# Nanobody mutations against a Leptospira LytTR domain

The target was the HTH LytTR-type domain-containing protein from Leptospira perolatii.

Target sequence: MPPIVADGVFLKTVTGPIFIRNDFILFISAEGKHCQVHTKDERIEVIGTLKEVIERTNPVLFKRVHRQYILNLTHLCYIKYSTTSRRHTAVLDDDDKTEVPVSEIYL

Starting nanobody (VHH), numbered sequentially rather than by an antibody scheme: EVQLVESGGGLVQAGGSLRLSCAASGSISGLNLMGWYRQAPGKQRVVVASIKSSGSTYYSNSVKGRFTISRDNAKNTVYLQMNSLKPEDTAVYYCWLIINIVYNYWGQGTQVTVSS

In silico complex, binder last:
């Protein structure tokens, strides 16, 4: 029997703990004192810094890509580089093709 | 460390076909994404297609329906079948590999020239 592997992450909210399936999470952003979990359907405010939040995630799937962003790698389509802004941007596989900044120091 | 070796570029008439290959040497583990970018003279390098280790694919709008990306995970090789080629597809095509977003590798590039 294979070991039980969590298919999501437990995070704290102001109304209590929440379980969010990994495949629902596109990326996580810092927002003041808290973080926002960006899912396919909604944004969920969670308590903690990005450092604290990423410790609760599966490190195979989630990577810190920017001072303010954690990316779910399973949703990555490609990374683009703009010579005008000199920035890398991750393009995700959701319907809107969401873009998440990627800092070169995290590459 | 990983090295990427592209092949299959060349000169072709409009309407023709080419198949690009890119073999990755070295150790590849974890979640990875392989694909192709292209750069026309005087333009920025832009995505053409990508494919995840799971098999999920992405195509830019300019190539949908004409190009097909595939991969052989046992050989760590990605392929780009390019059909119905147009002069605007003329570019240097670069193979690309990202492993866990941390390790980002590019090939040397292979020239594709489509004459009218």
């Amino acid at each position: 029997m294979p070991p039980i592997v969590a298919d999501g992450v437990f995070l704290k909210t102001v109304t209590g703990p929440i379980f969010i399936r990994n495949d629902f999470i596109l990326f996580i952003s810092a927002e003041g004192k808290h973080c926002q979990v960006h899912t396919k359907d909604e944004r969920i405010e969670v308590i903690g810094t990005l450092k604290e939040v990423i410790e609760r995630t599966n490190p195979v799937l989630f990577k810190r890509v920017h001072r303010q962003y954690i990316l779910n790698l399973t949703h990555l389509c490609y990374i683009k580089y703009s010579t005008t802004s000199r920035r890398h941007t991750a393009v995700l596989d959701d319907d809107d093709k969401t873009e998440v900044p990627v800092s070169e120091i995290y590459l | 460390e990983v090295q990427l070796v592209e092949s299959g570029g060349g000169l072709v008439q409009a309407g023709g076909s080419l198949r690009l290959s890119c073999a990755a040497s070295g150790s590849i583990s974890g979640l990875n994404l392989m694909g192709w970018y292209r750069q026309a003279p005087g333009k920025q390098r832009v995505v053409v297609a990508s494919i995840k280790s799971s098999g999920s694919t992405y195509y830019s709008n300019s190539v949908k329906g004409r190009f097909t990306i595939s991969r052989d995970n046992a050989k760590n090789t990605v392929y780009l079948q390019m059909n119905s080629l147009k002069p605007e597809d003329t570019a240097v095509y670069y193979c690309w590999l990202i492993i866990n977003i941390v390790y980002n590798y590019w090939g040397q590039g292979t020239q594709v020239t489509v004459s009218s």

All structures and binding changes here are a computational model's predictions, not experimental observations.

## The nanobody's CDR loops

The first mutant combined Y58K in CDR2 with N100G in CDR3. The starting nanobody could not be placed reliably on the target, so neither Tyr58 nor Asn100 had assignable contacts. Owing to these mutations, the predicted complex weakened. Its geometry was also uncertain, leaving no structural explanation, and the starting design remained the parent sequence, meaning the best so far and the base for further mutations.

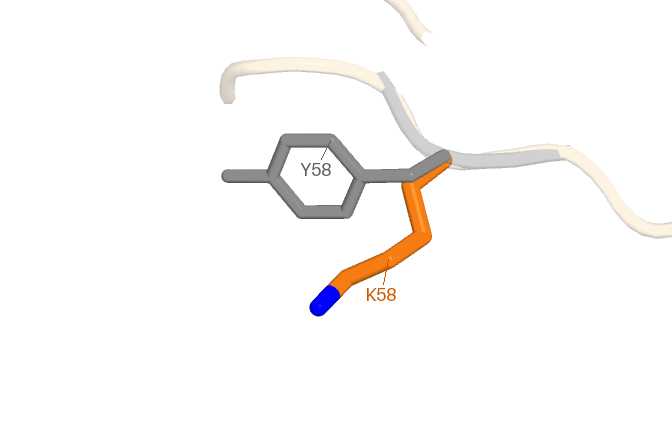
Y58K, with the old binder overlaid on the new pose, the old side chain gray and the new one orange; target residues, blue in close-ups, are too distant to appear here. Each close-up shows one of several predicted models, with close polar atoms joined by dashes; the text follows the consensus of the predictions, so the two can differ.

S50M and Y58R changed two CDR2 residues, Ser50 and Tyr58, whose partners were unknown. Had the pair been adopted, the model indicated, the target would have been held more weakly. Both mutations introduced long, flexible side chains, but without a dependable pose neither could be blamed.

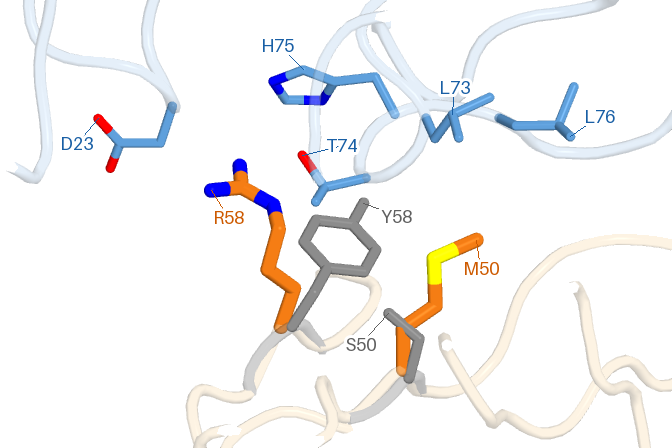
S50M and Y58R near target Asp23 and Leu73 to Leu76, with the old binder overlaid on the new pose.

Y58R was then paired with I101L in CDR3, where Ile101 likewise had no defined contacts. According to the prediction, this combination likely disfavored complex formation. No clear binding mode emerged. Every mutant so far had put a positive charge at position 58, though always alongside another change, so the charge was only a suspect.

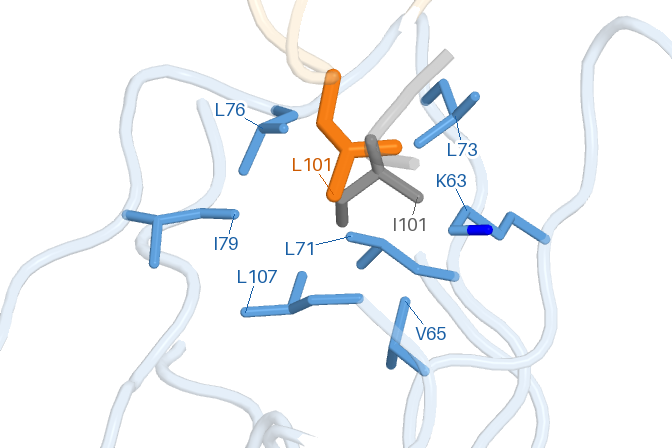
I101L among target residues including Val65, Leu73, Leu76 and Ile79.

L33F replaced Leu33 in CDR1, another residue without an established partner, with a larger aromatic one. When binding to the target was computed, this mutant bound less strongly than the parent sequence. Its placement stayed unresolved, so contacts could not explain the loss.

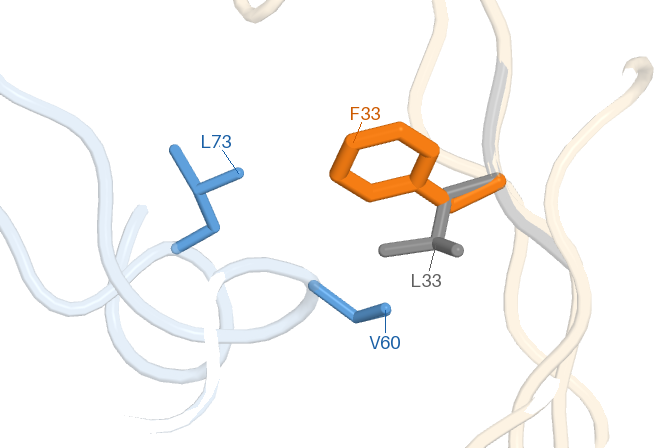
L33F beside target Val60 and Leu73, with the old binder overlaid on the new pose.

N100H exchanged the amide of binder Asn100, still without known contacts, for an imidazole ring. The modelled complex weakened as a result. Again there was no trustworthy pose from which to infer a cause.

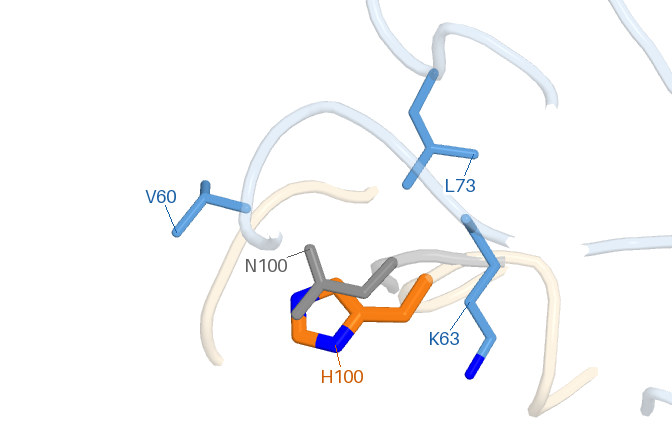
N100H near target Val60, Lys63 and Leu73.

L31I in CDR1 came together with Y58F in CDR2; neither Leu31 nor Tyr58 had been located against the target. With both adopted, the target was predicted to be held far more tightly, and this mutant became the parent sequence.

The nanobody now had a well-defined pose. Its Ile31 rested against target Leu61 and Leu73, while its Phe58 lay against target Cys77, Tyr78 and Lys97. Moving the branch point at position 31 may have improved the fit against the leucines. Removing the hydroxyl at position 58 kept the aromatic ring and may have avoided burying a polar group without a partner. Neither mutation was tested alone, so the gain belonged to the pair.

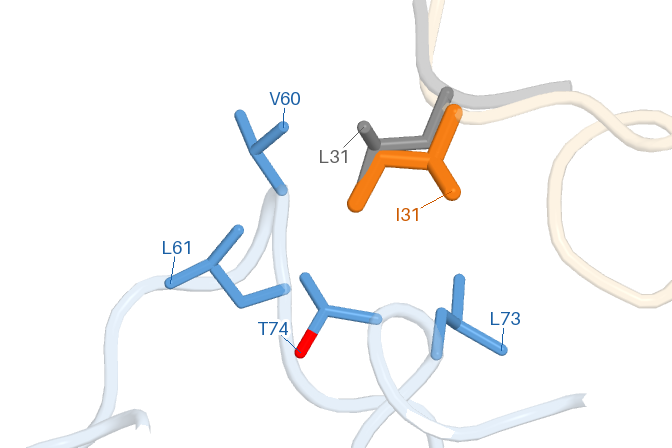
L31I with target Val60, Leu61, Leu73 and Thr74.

## The target's Cys77 strand and Leu73 patch

S50K altered binder Ser50, which in the new parent sequence hydrogen-bonded to the backbone of target Cys77. The mutation was predicted to disfavor complex formation strongly. The defined pose disappeared. A serine hydroxyl bonds at short range, and lysine probably could neither fit that close to the strand nor reproduce the bond.

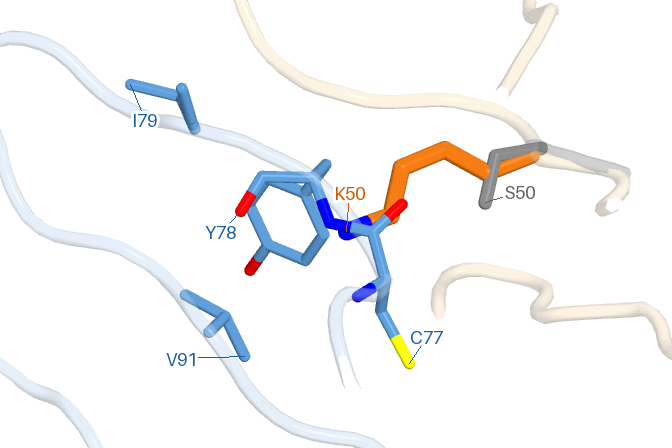
S50K overlaid on the earlier pose, beside target Cys77, Tyr78, Ile79 and Val91.

I31M and I101V changed two binder isoleucines: Ile31 touched target Leu61 and Leu73, and Ile101 touched target Val65, Leu73 and Ile79. Assessed for target binding, this mutant was computed to be far weaker than the parent sequence. It could no longer be positioned with confidence. Methionine is more flexible than isoleucine and valine is one carbon smaller, so either could have loosened the packing around target Leu73 despite being hydrophobic.

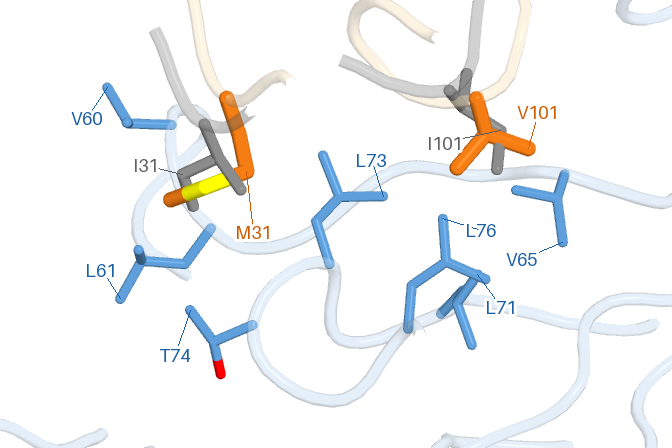
I31M and I101V with target residues including Leu61, Val65, Leu73 and Leu76.

F58L and I98V shrank binder Phe58, which met target Cys77, Tyr78 and Lys97, and binder Ile98, which leaned on target Ile79. Owing to the two mutations, the predicted complex weakened greatly. No reliable contacts remained to inspect. Both changes removed nonpolar surface facing the same strand, a plausible cause that could not be divided between them.

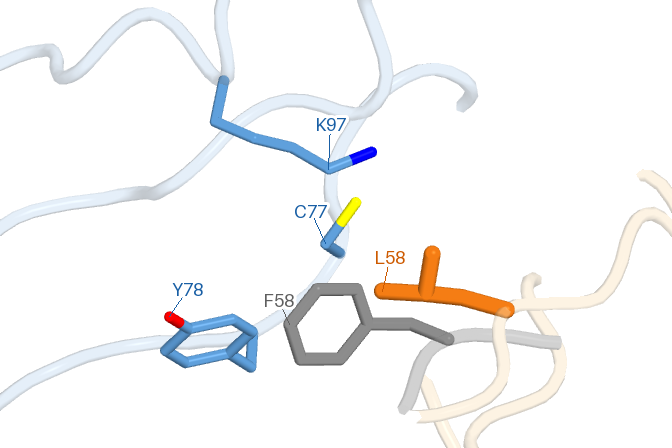
F58L next to target Cys77, Tyr78 and Lys97.

F58W, on its own, enlarged the ring that sat against target Cys77, Tyr78 and Lys97. Had it been adopted, the expected grip on the target would have been much weaker. The binding mode became uncertain. Aromatic character alone was evidently insufficient, and the indole may have been too bulky or differently shaped for this site.

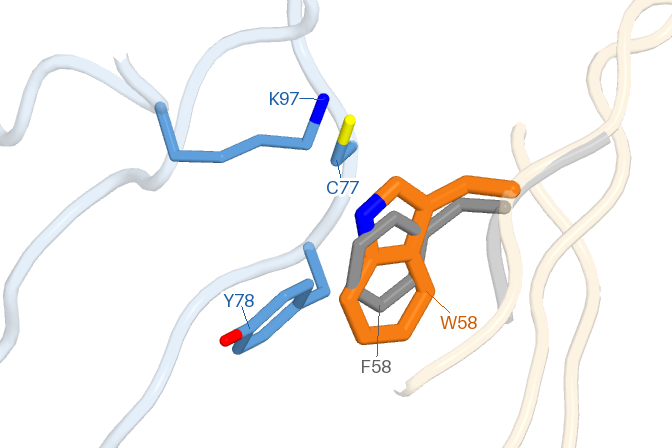
F58W next to target Cys77, Tyr78 and Lys97.

F58G removed the ring from that same site, while I101L reshaped the binder side chain touching target Val65, Leu73 and Ile79. In the model, the pair heavily disfavored complex formation. The mutant had no settled pose. Losing the entire phenyl group seemed a sufficient reason, although leucine's different branching could also have contributed.

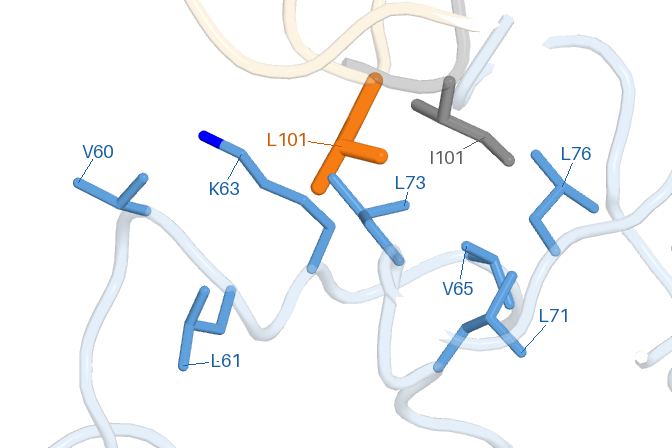
I101L overlaid on the earlier pose, among target residues including Val65, Leu71, Leu73 and Leu76.

I31T and F58L changed binder Ile31, beside target Leu61 and Leu73, and binder Phe58, beside target Cys77, Tyr78 and Lys97. Predicted binding for this mutant fell far below that of the parent sequence. Its position on the target was indeterminate. Threonine would have brought a hydroxyl to a greasy patch, and leucine lacked a flat ring face; either might have been responsible.

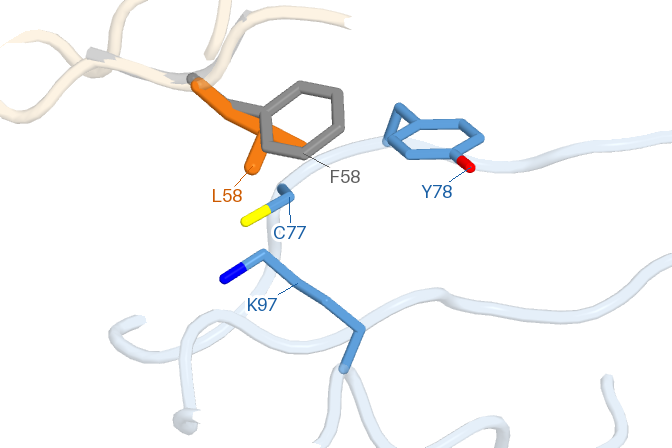
F58L overlaid on the earlier pose, with target Cys77, Tyr78 and Lys97.

S50Y replaced binder Ser50, the hydrogen-bond partner of the target Cys77 backbone, with another hydroxyl-bearing residue. Because of this mutation, the modelled complex became much weaker. No convincing pose survived. Tyrosine carries its hydroxyl at the far end of a ring, and together with S50K the result suggested that there was little room here.

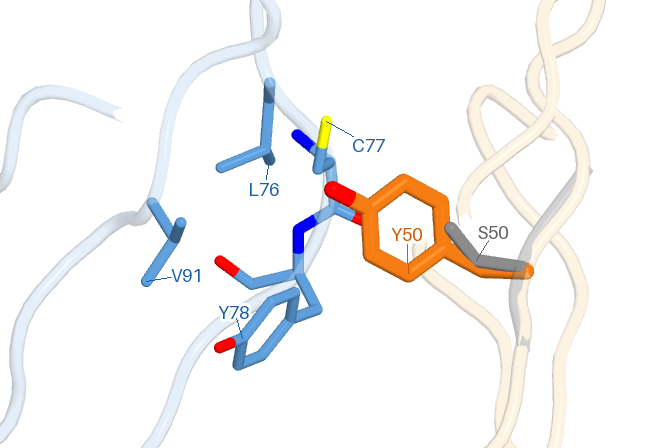
S50Y overlaid on the earlier pose, near target Leu76, Cys77, Tyr78 and Val91.

N100G removed the side chain of binder Asn100, which only grazed target Lys63 and Leu73. With glycine adopted there, the target was expected to be held far more weakly. The pose became unreliable, which such faint contacts hardly explained. Glycine may have made CDR3 too flexible to present neighboring Ile101 properly.

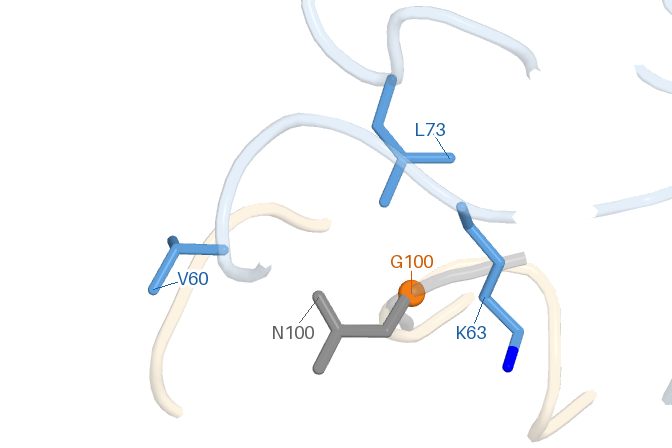
N100G near target Val60, Lys63 and Leu73.

F58N put a small amide where binder Phe58 had contacted target Cys77, Tyr78 and Lys97. By the prediction, it likely disfavored complex formation by a wide margin. New contacts could not be assigned. Read alongside F58W, this suggested that the site preferred a nonpolar ring of about phenylalanine's size.

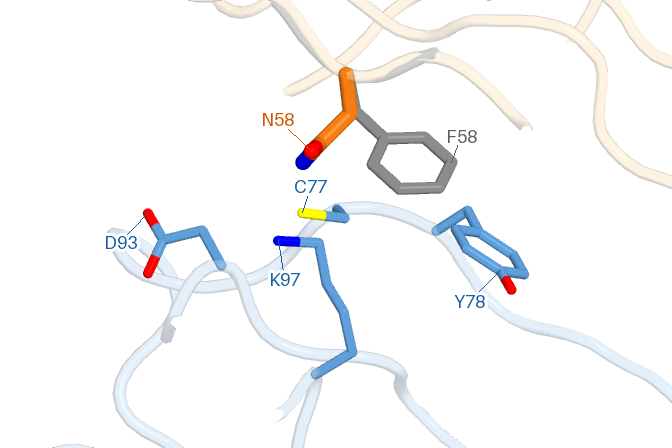
F58N overlaid on the earlier pose, with target Cys77, Tyr78, Asp93 and Lys97.

## The CDR1 edge and the CDR3 contacts

S29F changed Ser29 in CDR1, which made no lasting contact with the target. When its binding was computed, the mutant bound more strongly than the parent sequence, and S29F was carried forward.

Phe29 had no persistent partner either. Elsewhere, binder Ile31 gained contact with target Thr74, and binder Gln44 lost contact with target Thr83. The ring might have adjusted the shape of CDR1 or the nanobody's tilt, but no direct contact accounted for the improvement.

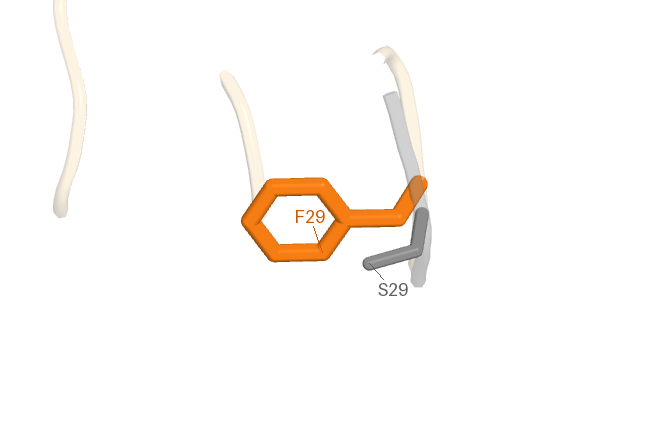
S29F, with no target residue near enough to be drawn.

N104E altered Asn104 in CDR3, which both hydrogen-bonded to and rested against target Tyr81. Owing to this mutation, the predicted complex strengthened, and N104E joined the parent sequence.

Glu104 kept both interactions with Tyr81, while binder Ile101 lost a contact with target Lys63. A carboxylate is a good acceptor for a tyrosine hydroxyl, and the longer side chain may have offered better geometry. That remained an inference, since the residue gained no new partner.

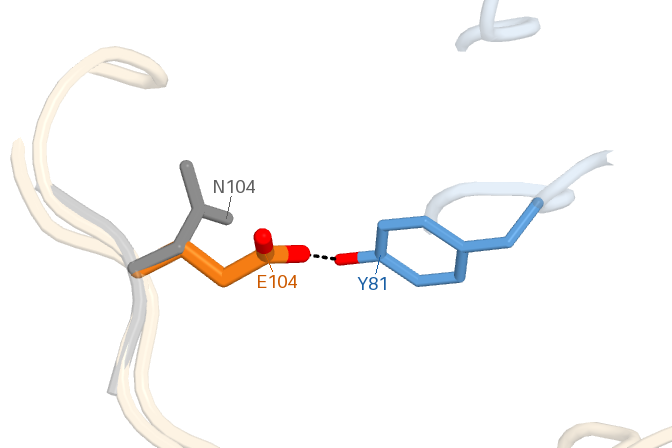
N104E beside target Tyr81.

I101T changed binder Ile101, which by then nestled against target Val65, Leu73, Leu76 and Ile79. Had it been adopted, the target would have been held far more weakly in the model, so the parent sequence stayed as it was.

Thr101 retained only target Leu73, and added packing of binder Asn100 against the same leucine did not compensate. Threonine is branched like isoleucine but smaller and polar, so it probably left the hydrophobic patch underfilled while placing a hydroxyl in unfavorable surroundings.

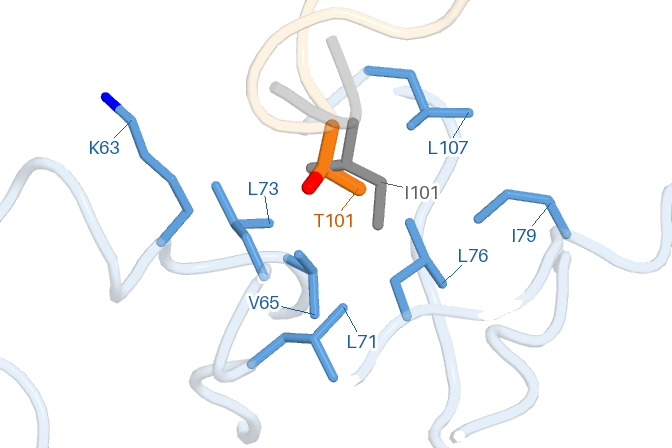
I101T among target residues including Val65, Leu73, Leu76 and Ile79.

## The interface as a whole

The best design carried S29F, L31I, Y58F and N104E. It had a confidently modelled interface and was predicted to bind far better than the starting nanobody.

Final sequence: EVQLVESGGGLVQAGGSLRLSCAASGSIFGINLMGWYRQAPGKQRVVVASIKSSGSTFYSNSVKGRFTISRDNAKNTVYLQMNSLKPEDTAVYYCWLIINIVYEYWGQGTQVTVSS

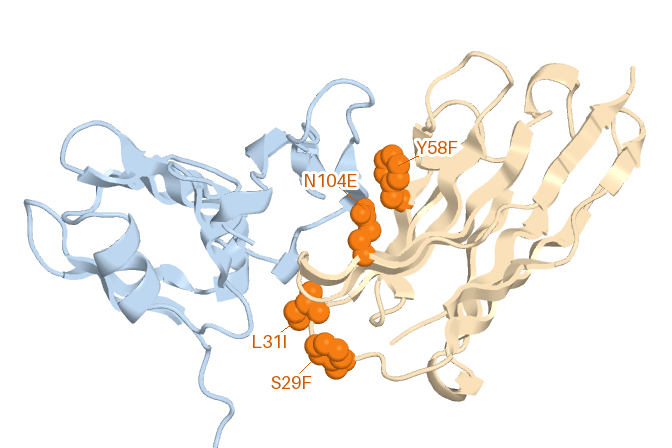
The whole final complex, with the target pale blue, the binder pale orange and the side chains changed by S29F, L31I, Y58F and N104E as orange spheres.

The predictions favored closely fitted nonpolar side chains over the target's Leu73 patch. Binder Ile101 covered target Val65, Leu73, Leu76 and Ile79, and had the clearest evidence for needing hydrophobic bulk. Binder Ile31 met target Leu73 and Thr74, and binder Ile98 met target Ile79, although both positions were only mutated in pairs. Binder Leu33 continued this surface onto target Leu76 and Cys77.

Along the target strand from Cys77 to Ile79, the favored arrangement was a small hydrogen-bonding residue at binder position 50 and phenylalanine at 58. At target Tyr81, glutamate was preferred to asparagine at binder position 104. Phenylalanine at 29 helped as well, apparently indirectly.

Other modelled contacts were never tested by mutation. Binder Tyr37 bonded to the target Ile79 backbone, and binder Lys52 bonded to the target Thr74 backbone and formed a salt bridge with target Asp93. Binder Tyr37, Trp96 and Trp106 gathered around target Tyr81, so framework residues shared the interface with the loops.

Overall, the predictions favored keeping binder Ile31, Ser50, Phe58, Ile101 and Glu104, and avoiding long or bulky residues at 50, an oversized ring or a small polar residue at 58, glycine at 100, and a smaller, polar side chain at 101.